Researcher: The target is the bacterial growth inhibitor PemK: MEHLHQGDILKIDKIVHPVLVASKDFFNSSGEIIGCPIIINSKPGPLHIWMSTENTKGYIHCEKLALLDLSIRGYKKTDSLPISEMINVSDAIQGIFEYI

The starting nanobody is: QVKLEESGGGLVQAGRSLRLSCAASEHLDDFIQMGWFRQAPGKERESVAVINWSGSSTSYADSVKGRFTISRDNAKKTLYLQMNSLKPEDTAVYYCAAVHRRRVLEWSWGQGTQVTVSS

Structure prediction before any mutation:
């Protein structure tokens, strides 16, 4: 059984774009994840963070959060985002909701 | 407030090179991303190059790919744009931009520096 980790990049059945797992490992243990799509042909924006890994490149859309039940969807882990980059994504997501 | 100051623009002949600099008032690790944009007269501001916070990943507009290189120097708090093989269509005001991790919903912009490429 493969565990779903924060920073995993998944190809999910019926979802066009790769999905970054933004939710923490403990949350993911239920088989549900909260993720962001990675879109190569989009415009840069404050919440659209460019990334490039061995198998995946594009803009992480930190505002396009989706809850996905991977206990009922086929998926494959295709890559992983380094923790240093995942911190930036987490900061962007948290900043959507913070008063400042 | 975040301050970004561009320098290095000017008038240059086609085929030549320029290097733009952007000095930041804060450490570059305070930004989740940085980039260069440009705006030609009568046109919308467009993205030229983007670099992630660590400097490990870069993206370029198709029109500049292979000719322009974005880079950063953390010790000098400076973002660079090396512009080689300049063309008249590169003529624009060039803006440094960054997203501060404490204000993720907006870009912080510099004042801009003019680049004019003569044929």
């Amino acid at each position: 059984m493969e565990h779903l980790h924060q920073g995993d990049i998944l190809k999910i059945d019926k979802i066009v774009h790769p999905v970054l797992v933004a939710s923490k490992d403990f949350f993911n243990s239920s088989g549900e994840i909260i993720g962001c799509p990675i879109i190569i042909n989009s415009k840069p924006g404050p919440l659209h963070i460019w990334m490039s890994t061995e198998n995946t490149k594009g803009y992480i859309h930190c505002e396009k959060l989706a809850l996905l039940d991977l206990s009922i969807r086929g998926y494959k882990k295709t890559d992983s985002l380094p923790i240093s980059e995942m911190i930036n994504v987490s900061d962007a997501i948290q900043g959507i909701f913070e008063y400042i | 407030q975040v301050k970004l100051e561009e320098s290095g623009g000017g008038l240059v002949q086609a085929g030549r090179s320029l290097r733009l600099s952007c000095a930041a008032s804060e450490h570059l690790d305070d930004f989740i991303q940085m980039g260069w944009f440009r705006q030609a007269p009568g046109k919308e501001r467009e993205s030229v190059a983007v670099i992630n916070w660590s400097g490990s990943s870069t993206s370029y507009a198709d029109s500049v790919k292979g000719r322009f290189t974005i880079s950063r120097d953390n010790a000098k708090k400076t973002l660079y744009l090396q512009m080689n093989s300049l063309k008249p269509e590169d003529t624009a005001v060039y803006y440094c931009a960054a997203v501060h991790r404490r204000r993720v919903l907006e870009w912080s912009w510099g004042q801009g520096t003019q680049v004019t490429v003569s044929s």

Modeller: All structures and binding outcomes discussed here are computed, not measured.

Researcher: Numbering sequentially along each chain, what does the binder mutant S59R with V99L do?

Modeller: S59 in CDR2 rests against target W50, and V99 in CDR3 against target P46. Computed binding goes down sharply. No reliable pose emerges, so neither swap can be singled out.

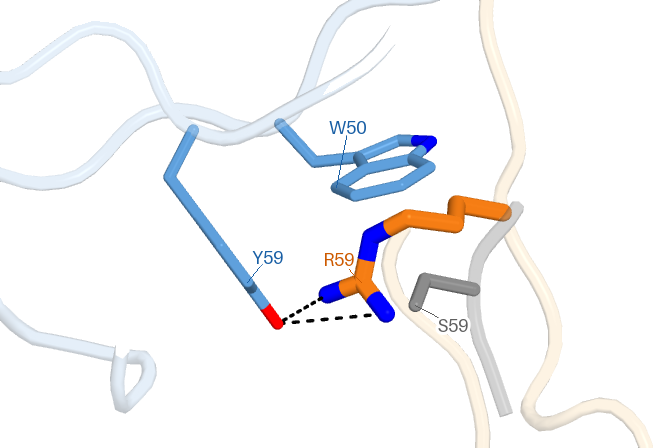
S59R near target W50 and Y59, with the old side chain gray, the new one orange and target residues blue. Each close-up shows one of several predicted models, with close polar atoms joined by dashes; the text goes by what most predictions agree on, which may be fewer bonds.

Researcher: What about L105I in CDR3?

Modeller: Leucine sits against target L47 and I96. This mutant is predicted to bind worse. Isoleucine only grazes target P46, G95 and I96, suggesting that this hydrophobic patch is sensitive to where a side chain branches.

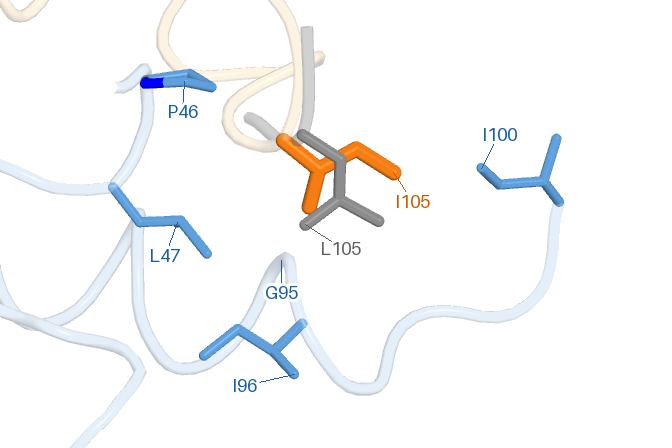
L105I beside target P46, L47, G95 and I96.

Researcher: And N52Y with W107K?

Modeller: N52 in CDR2 brushes target W50 and E85, while W107 in CDR3 lies over target G45 and P46. Predicted affinity falls steeply, with no dependable pose. Losing an aromatic ring against proline may hurt, but so may the bulkier tyrosine.

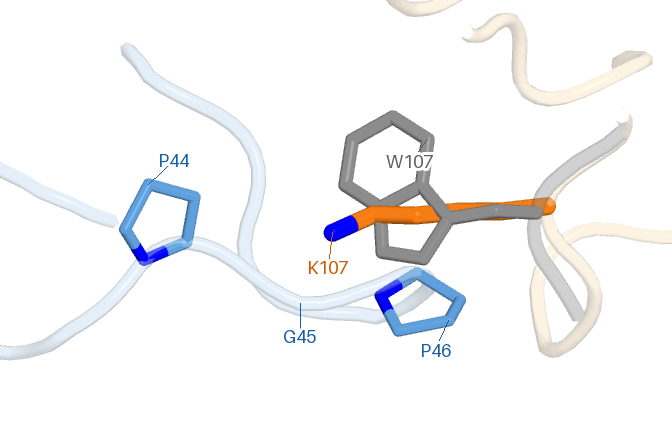
W107K laid onto the earlier design's pose, near target P44, G45 and P46.

Researcher: How does L28F with W53R fare?

Modeller: L28 in CDR1 has no stable contact. W53 in CDR2 leans on target S84 and N88 and hydrogen-bonds to the S84 backbone. The pair is predicted to be neutral, so the starting design remains the baseline. F28 stays unengaged, while R53 hydrogen-bonds to N88. Among other shifts, binder R101 loses its bonds to target N88 and D91, so gains and losses may cancel.

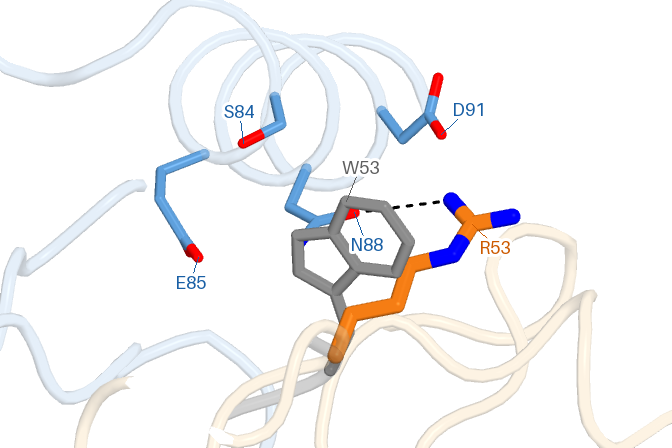
W53R among target S84, E85, N88 and D91.

Researcher: What happens with E106R in CDR3?

Modeller: Glutamate only skims target P46. Computed binding is essentially unchanged, and the swap is not kept. Arginine skims the same proline, so charge probably matters little here.

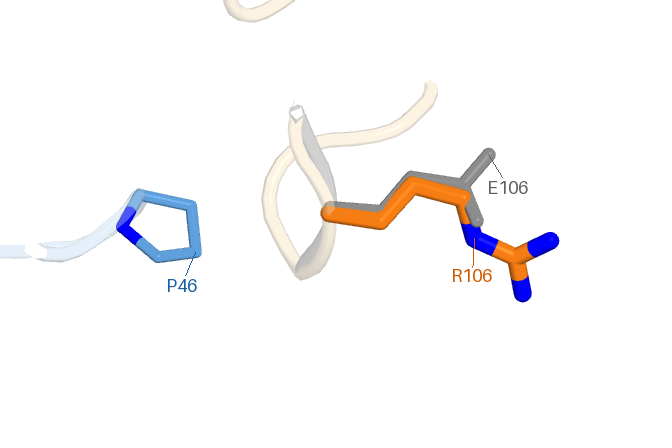
E106R next to target P46.

Researcher: And R102Y together with L105E?

Modeller: In CDR3, R102 has no lasting contact, whereas L105 covers target L47 and I96. The calculation disfavors this mutant. Y102 just reaches target E98, and E105 only grazes target P46. A carboxylate likely suits the hydrophobic patch poorly, though its effect is not isolated.

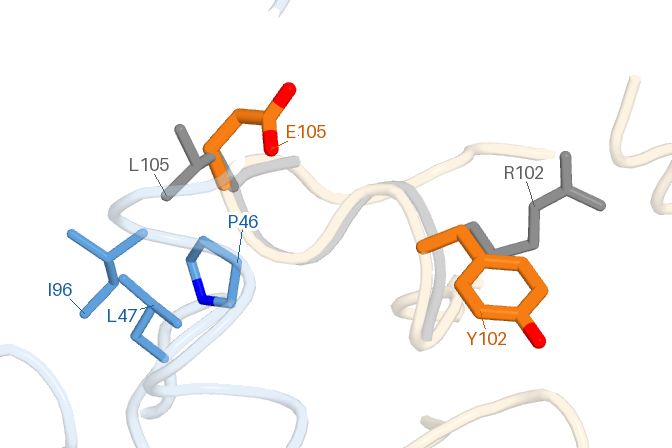
L105E and R102Y, with target P46, L47 and I96.

Researcher: What does L105G do alone?

Modeller: It removes the side chain that meets target L47 and I96. Predicted affinity falls a long way, and no trustworthy pose is found. The likely cause is lost hydrophobic packing, perhaps compounded by a floppier loop.

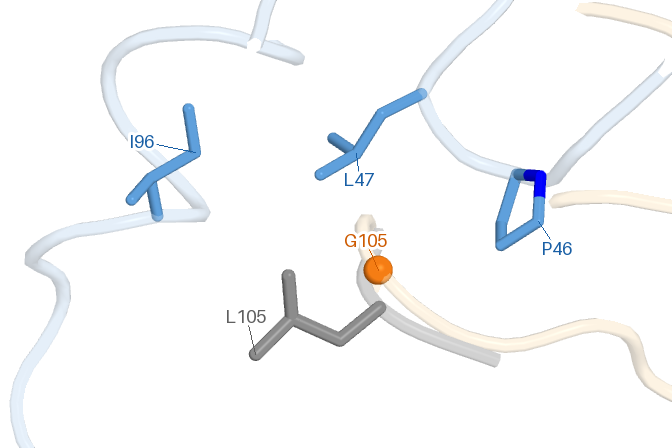
L105G near target P46, L47 and I96.

Researcher: How about V50I with R101K?

Modeller: V50 in CDR2 lightly contacts target P44 and Y59. R101 in CDR3 hydrogen-bonds to target N88 and forms a salt bridge with target D91. Predicted affinity holds about level, and the baseline stays. I50 has no steady contact and K101 scarcely reaches D91. New hydrogen bonds may compensate, linking the binder's I32 backbone to N88 and binder S59 to target Y59.

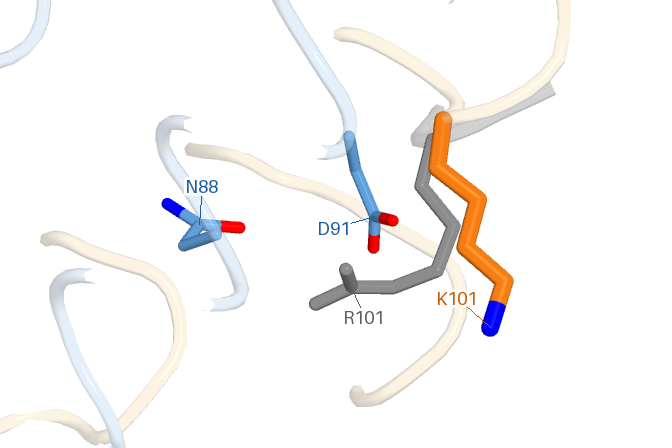
R101K beside target N88 and D91.

Researcher: And V50I with R101W?

Modeller: Again this replaces the valine near target P44 and Y59 and the arginine bonded to target N88 and D91. The mutant is predicted to be strongly deleterious and has no reliable pose. Only tryptophan versus lysine separates it from the previous mutant, suggesting that this polar site accepts a flexible cation far more readily than a bulky ring.

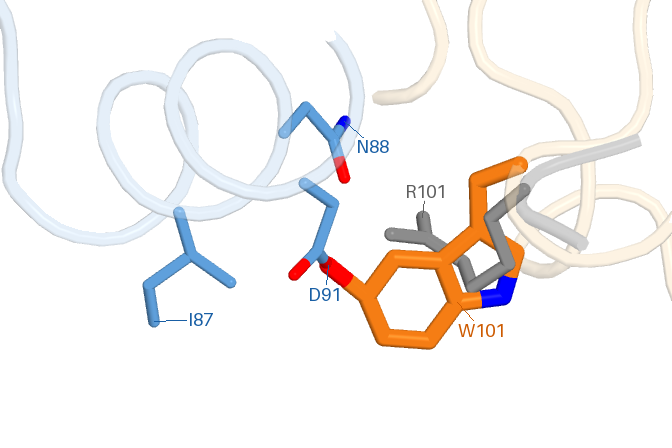
R101W near target I87, N88 and D91.

Researcher: What comes of S59M?

Modeller: Serine offers only a small surface to target W50. Computed binding goes up, making this the new baseline. Methionine lies against both W50 and Y59 of the target, and binder N52 now presses on target E85. A flexible, uncharged chain plausibly fits those two rings well.

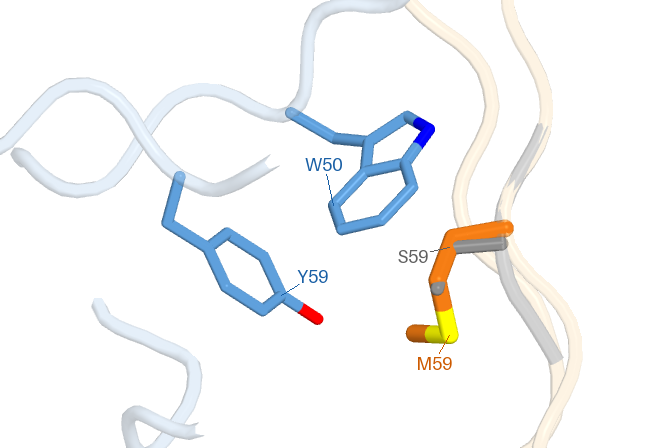
S59M with target W50 and Y59.

Researcher: What about W53N with E106R?

Modeller: In this baseline, W53 rests on target N88 and E106 brushes target P46. The mutant is predicted to bind better, and both swaps carry forward. The new residues keep the same contacts, which leaves the gain unexplained. E106R alone is neutral in the starting design, hinting at W53N without isolating it.

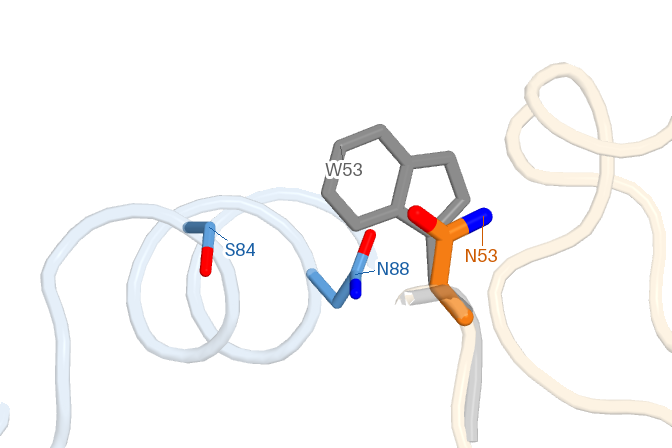
W53N near target S84 and N88.

Researcher: And N53W with L105G?

Modeller: N53 contacts target N88, and L105 target L47 and I96. Computed binding goes far down. The restored tryptophan still meets N88, but glycine merely grazes target P46. Given the result for L105G alone, losing leucine is probably the main cost.

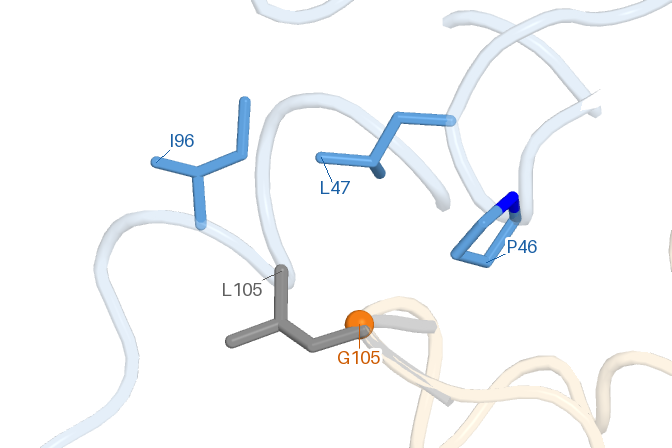
L105G with target P46, L47 and I96.

Researcher: How does R101N with R102H turn out?

Modeller: R101 bonds to target N88 and D91, while R102 now skims target E98. This pair is heavily disfavored by the calculation. N101 hardly reaches N88 or D91, H102 only brushes D91, and binder V104 loses its packing against target L47, A92 and G95. Removing both arginines may unsettle CDR3 beyond the lost salt bridge.

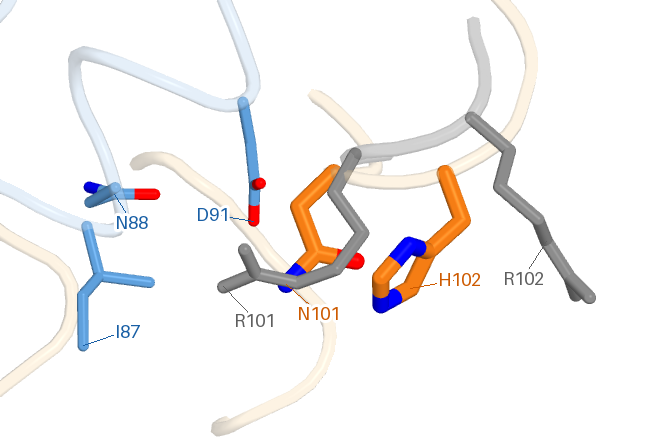
R101N and R102H near target I87, N88 and D91.

Researcher: What does M59F with R106L do?

Modeller: In the current baseline, M59 leans on target W50 and R106 grazes target P46. Predicted affinity falls. The replacements keep those contacts, but binder L105 loses its packing on target I96. A rigid phenylalanine might shift the pose, though either swap could be responsible.

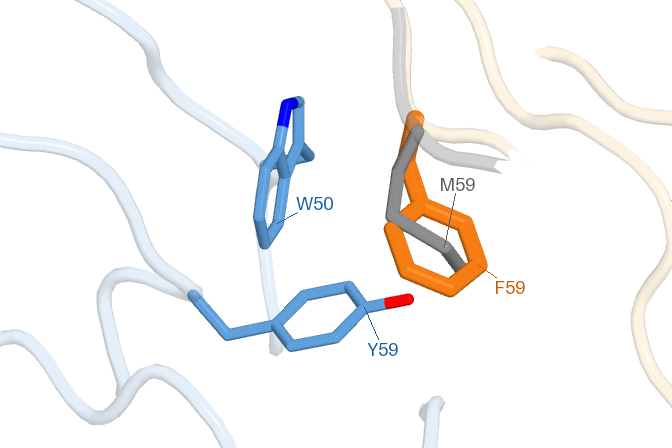
M59F beside target W50 and Y59.

Researcher: And S57D with L105I?

Modeller: S57 in CDR2 sits on target M51 and hydrogen-bonds to the backbone of target S52, while L105 covers target L47 and I96. The mutant is predicted to bind much worse. D57 lies close to the likewise negative target E85, I105 only skims target P46, and binder I32 and N53 lose their packing on target N88. Charge repulsion probably adds to the cost of L105I.

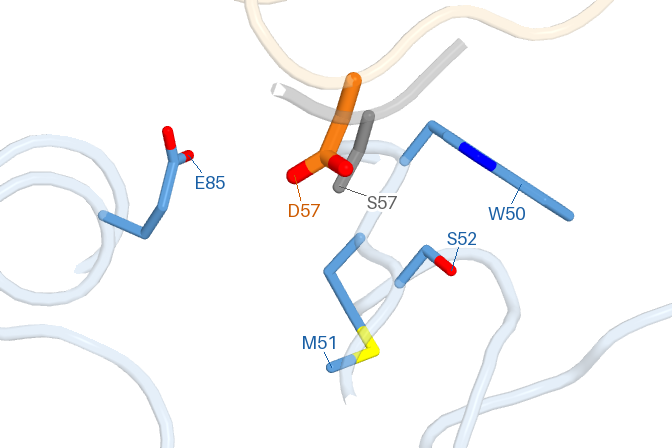
S57D among target W50, M51, S52 and E85.

Researcher: What about S57A with M59N?

Modeller: S57 engages target M51 and the S52 backbone, and M59 meets target W50. Together the swaps are predicted to be beneficial, and they join the baseline. Alanine keeps the M51 contact without the hydrogen bond. N59 stays against W50 and hydrogen-bonds to target Y59, against which binder V50 now packs too. Closer engagement of that tyrosine may explain the gain, but neither swap appears alone.

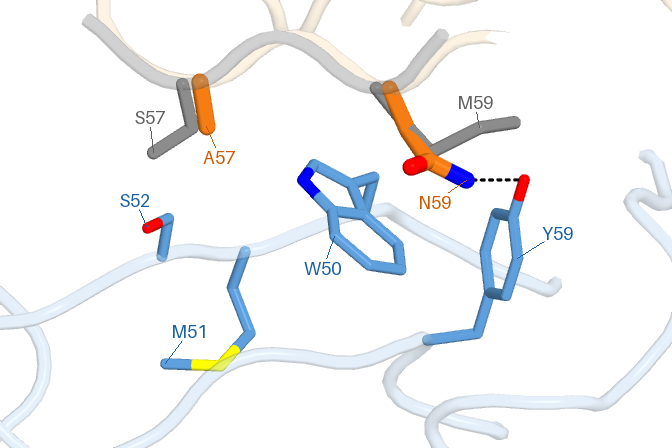
S57A and M59N with target W50, M51, S52 and Y59.

Researcher: Which design is best overall?

Modeller: That last mutant, which is predicted to bind far better than the start and has a confidently modelled interface. It carries W53N, S57A, S59N and E106R: QVKLEESGGGLVQAGRSLRLSCAASEHLDDFIQMGWFRQAPGKERESVAVINNSGSATNYADSVKGRFTISRDNAKKTLYLQMNSLKPEDTAVYYCAAVHRRRVLRWSWGQGTQVTVSS

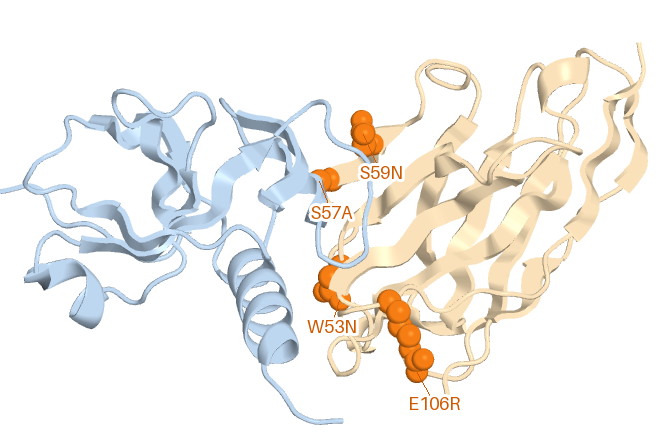
The whole final complex, with the target pale blue, the binder pale orange and side chains that differ from the start as orange spheres.

Researcher: So what does this target want from a binder?

Modeller: The predictions favor hydrophobic CDR3 packing, with binder V104 against target L47, A92 and G95, and leucine at 105 against target L47 and I96. They also favor a long, positive side chain at binder 101, facing target N88 and D91. Arginine serves, and lysine is tolerated alongside V50I.

On the target's loop around P46, binder V99 and W107 supply packing and Q33 supplies hydrogen bonds to the backbone, though no mutant isolates their contributions. In CDR2, binder N52 and S54 hydrogen-bond to target E85, and the T58 backbone to target W50. The favored combinations put compact, uncharged residues at binder 53 and 57, and methionine or asparagine at 59, beside the target's aromatic W50 and Y59. Binder 106 appears to accept either charge.

The calculations disfavor isoleucine or glycine at binder 105 and tryptophan at 101. With less certainty, since these swaps come in pairs, they also argue against an acid at 57 or 105, a short side chain at 101, arginine or phenylalanine at 59, and giving up W107.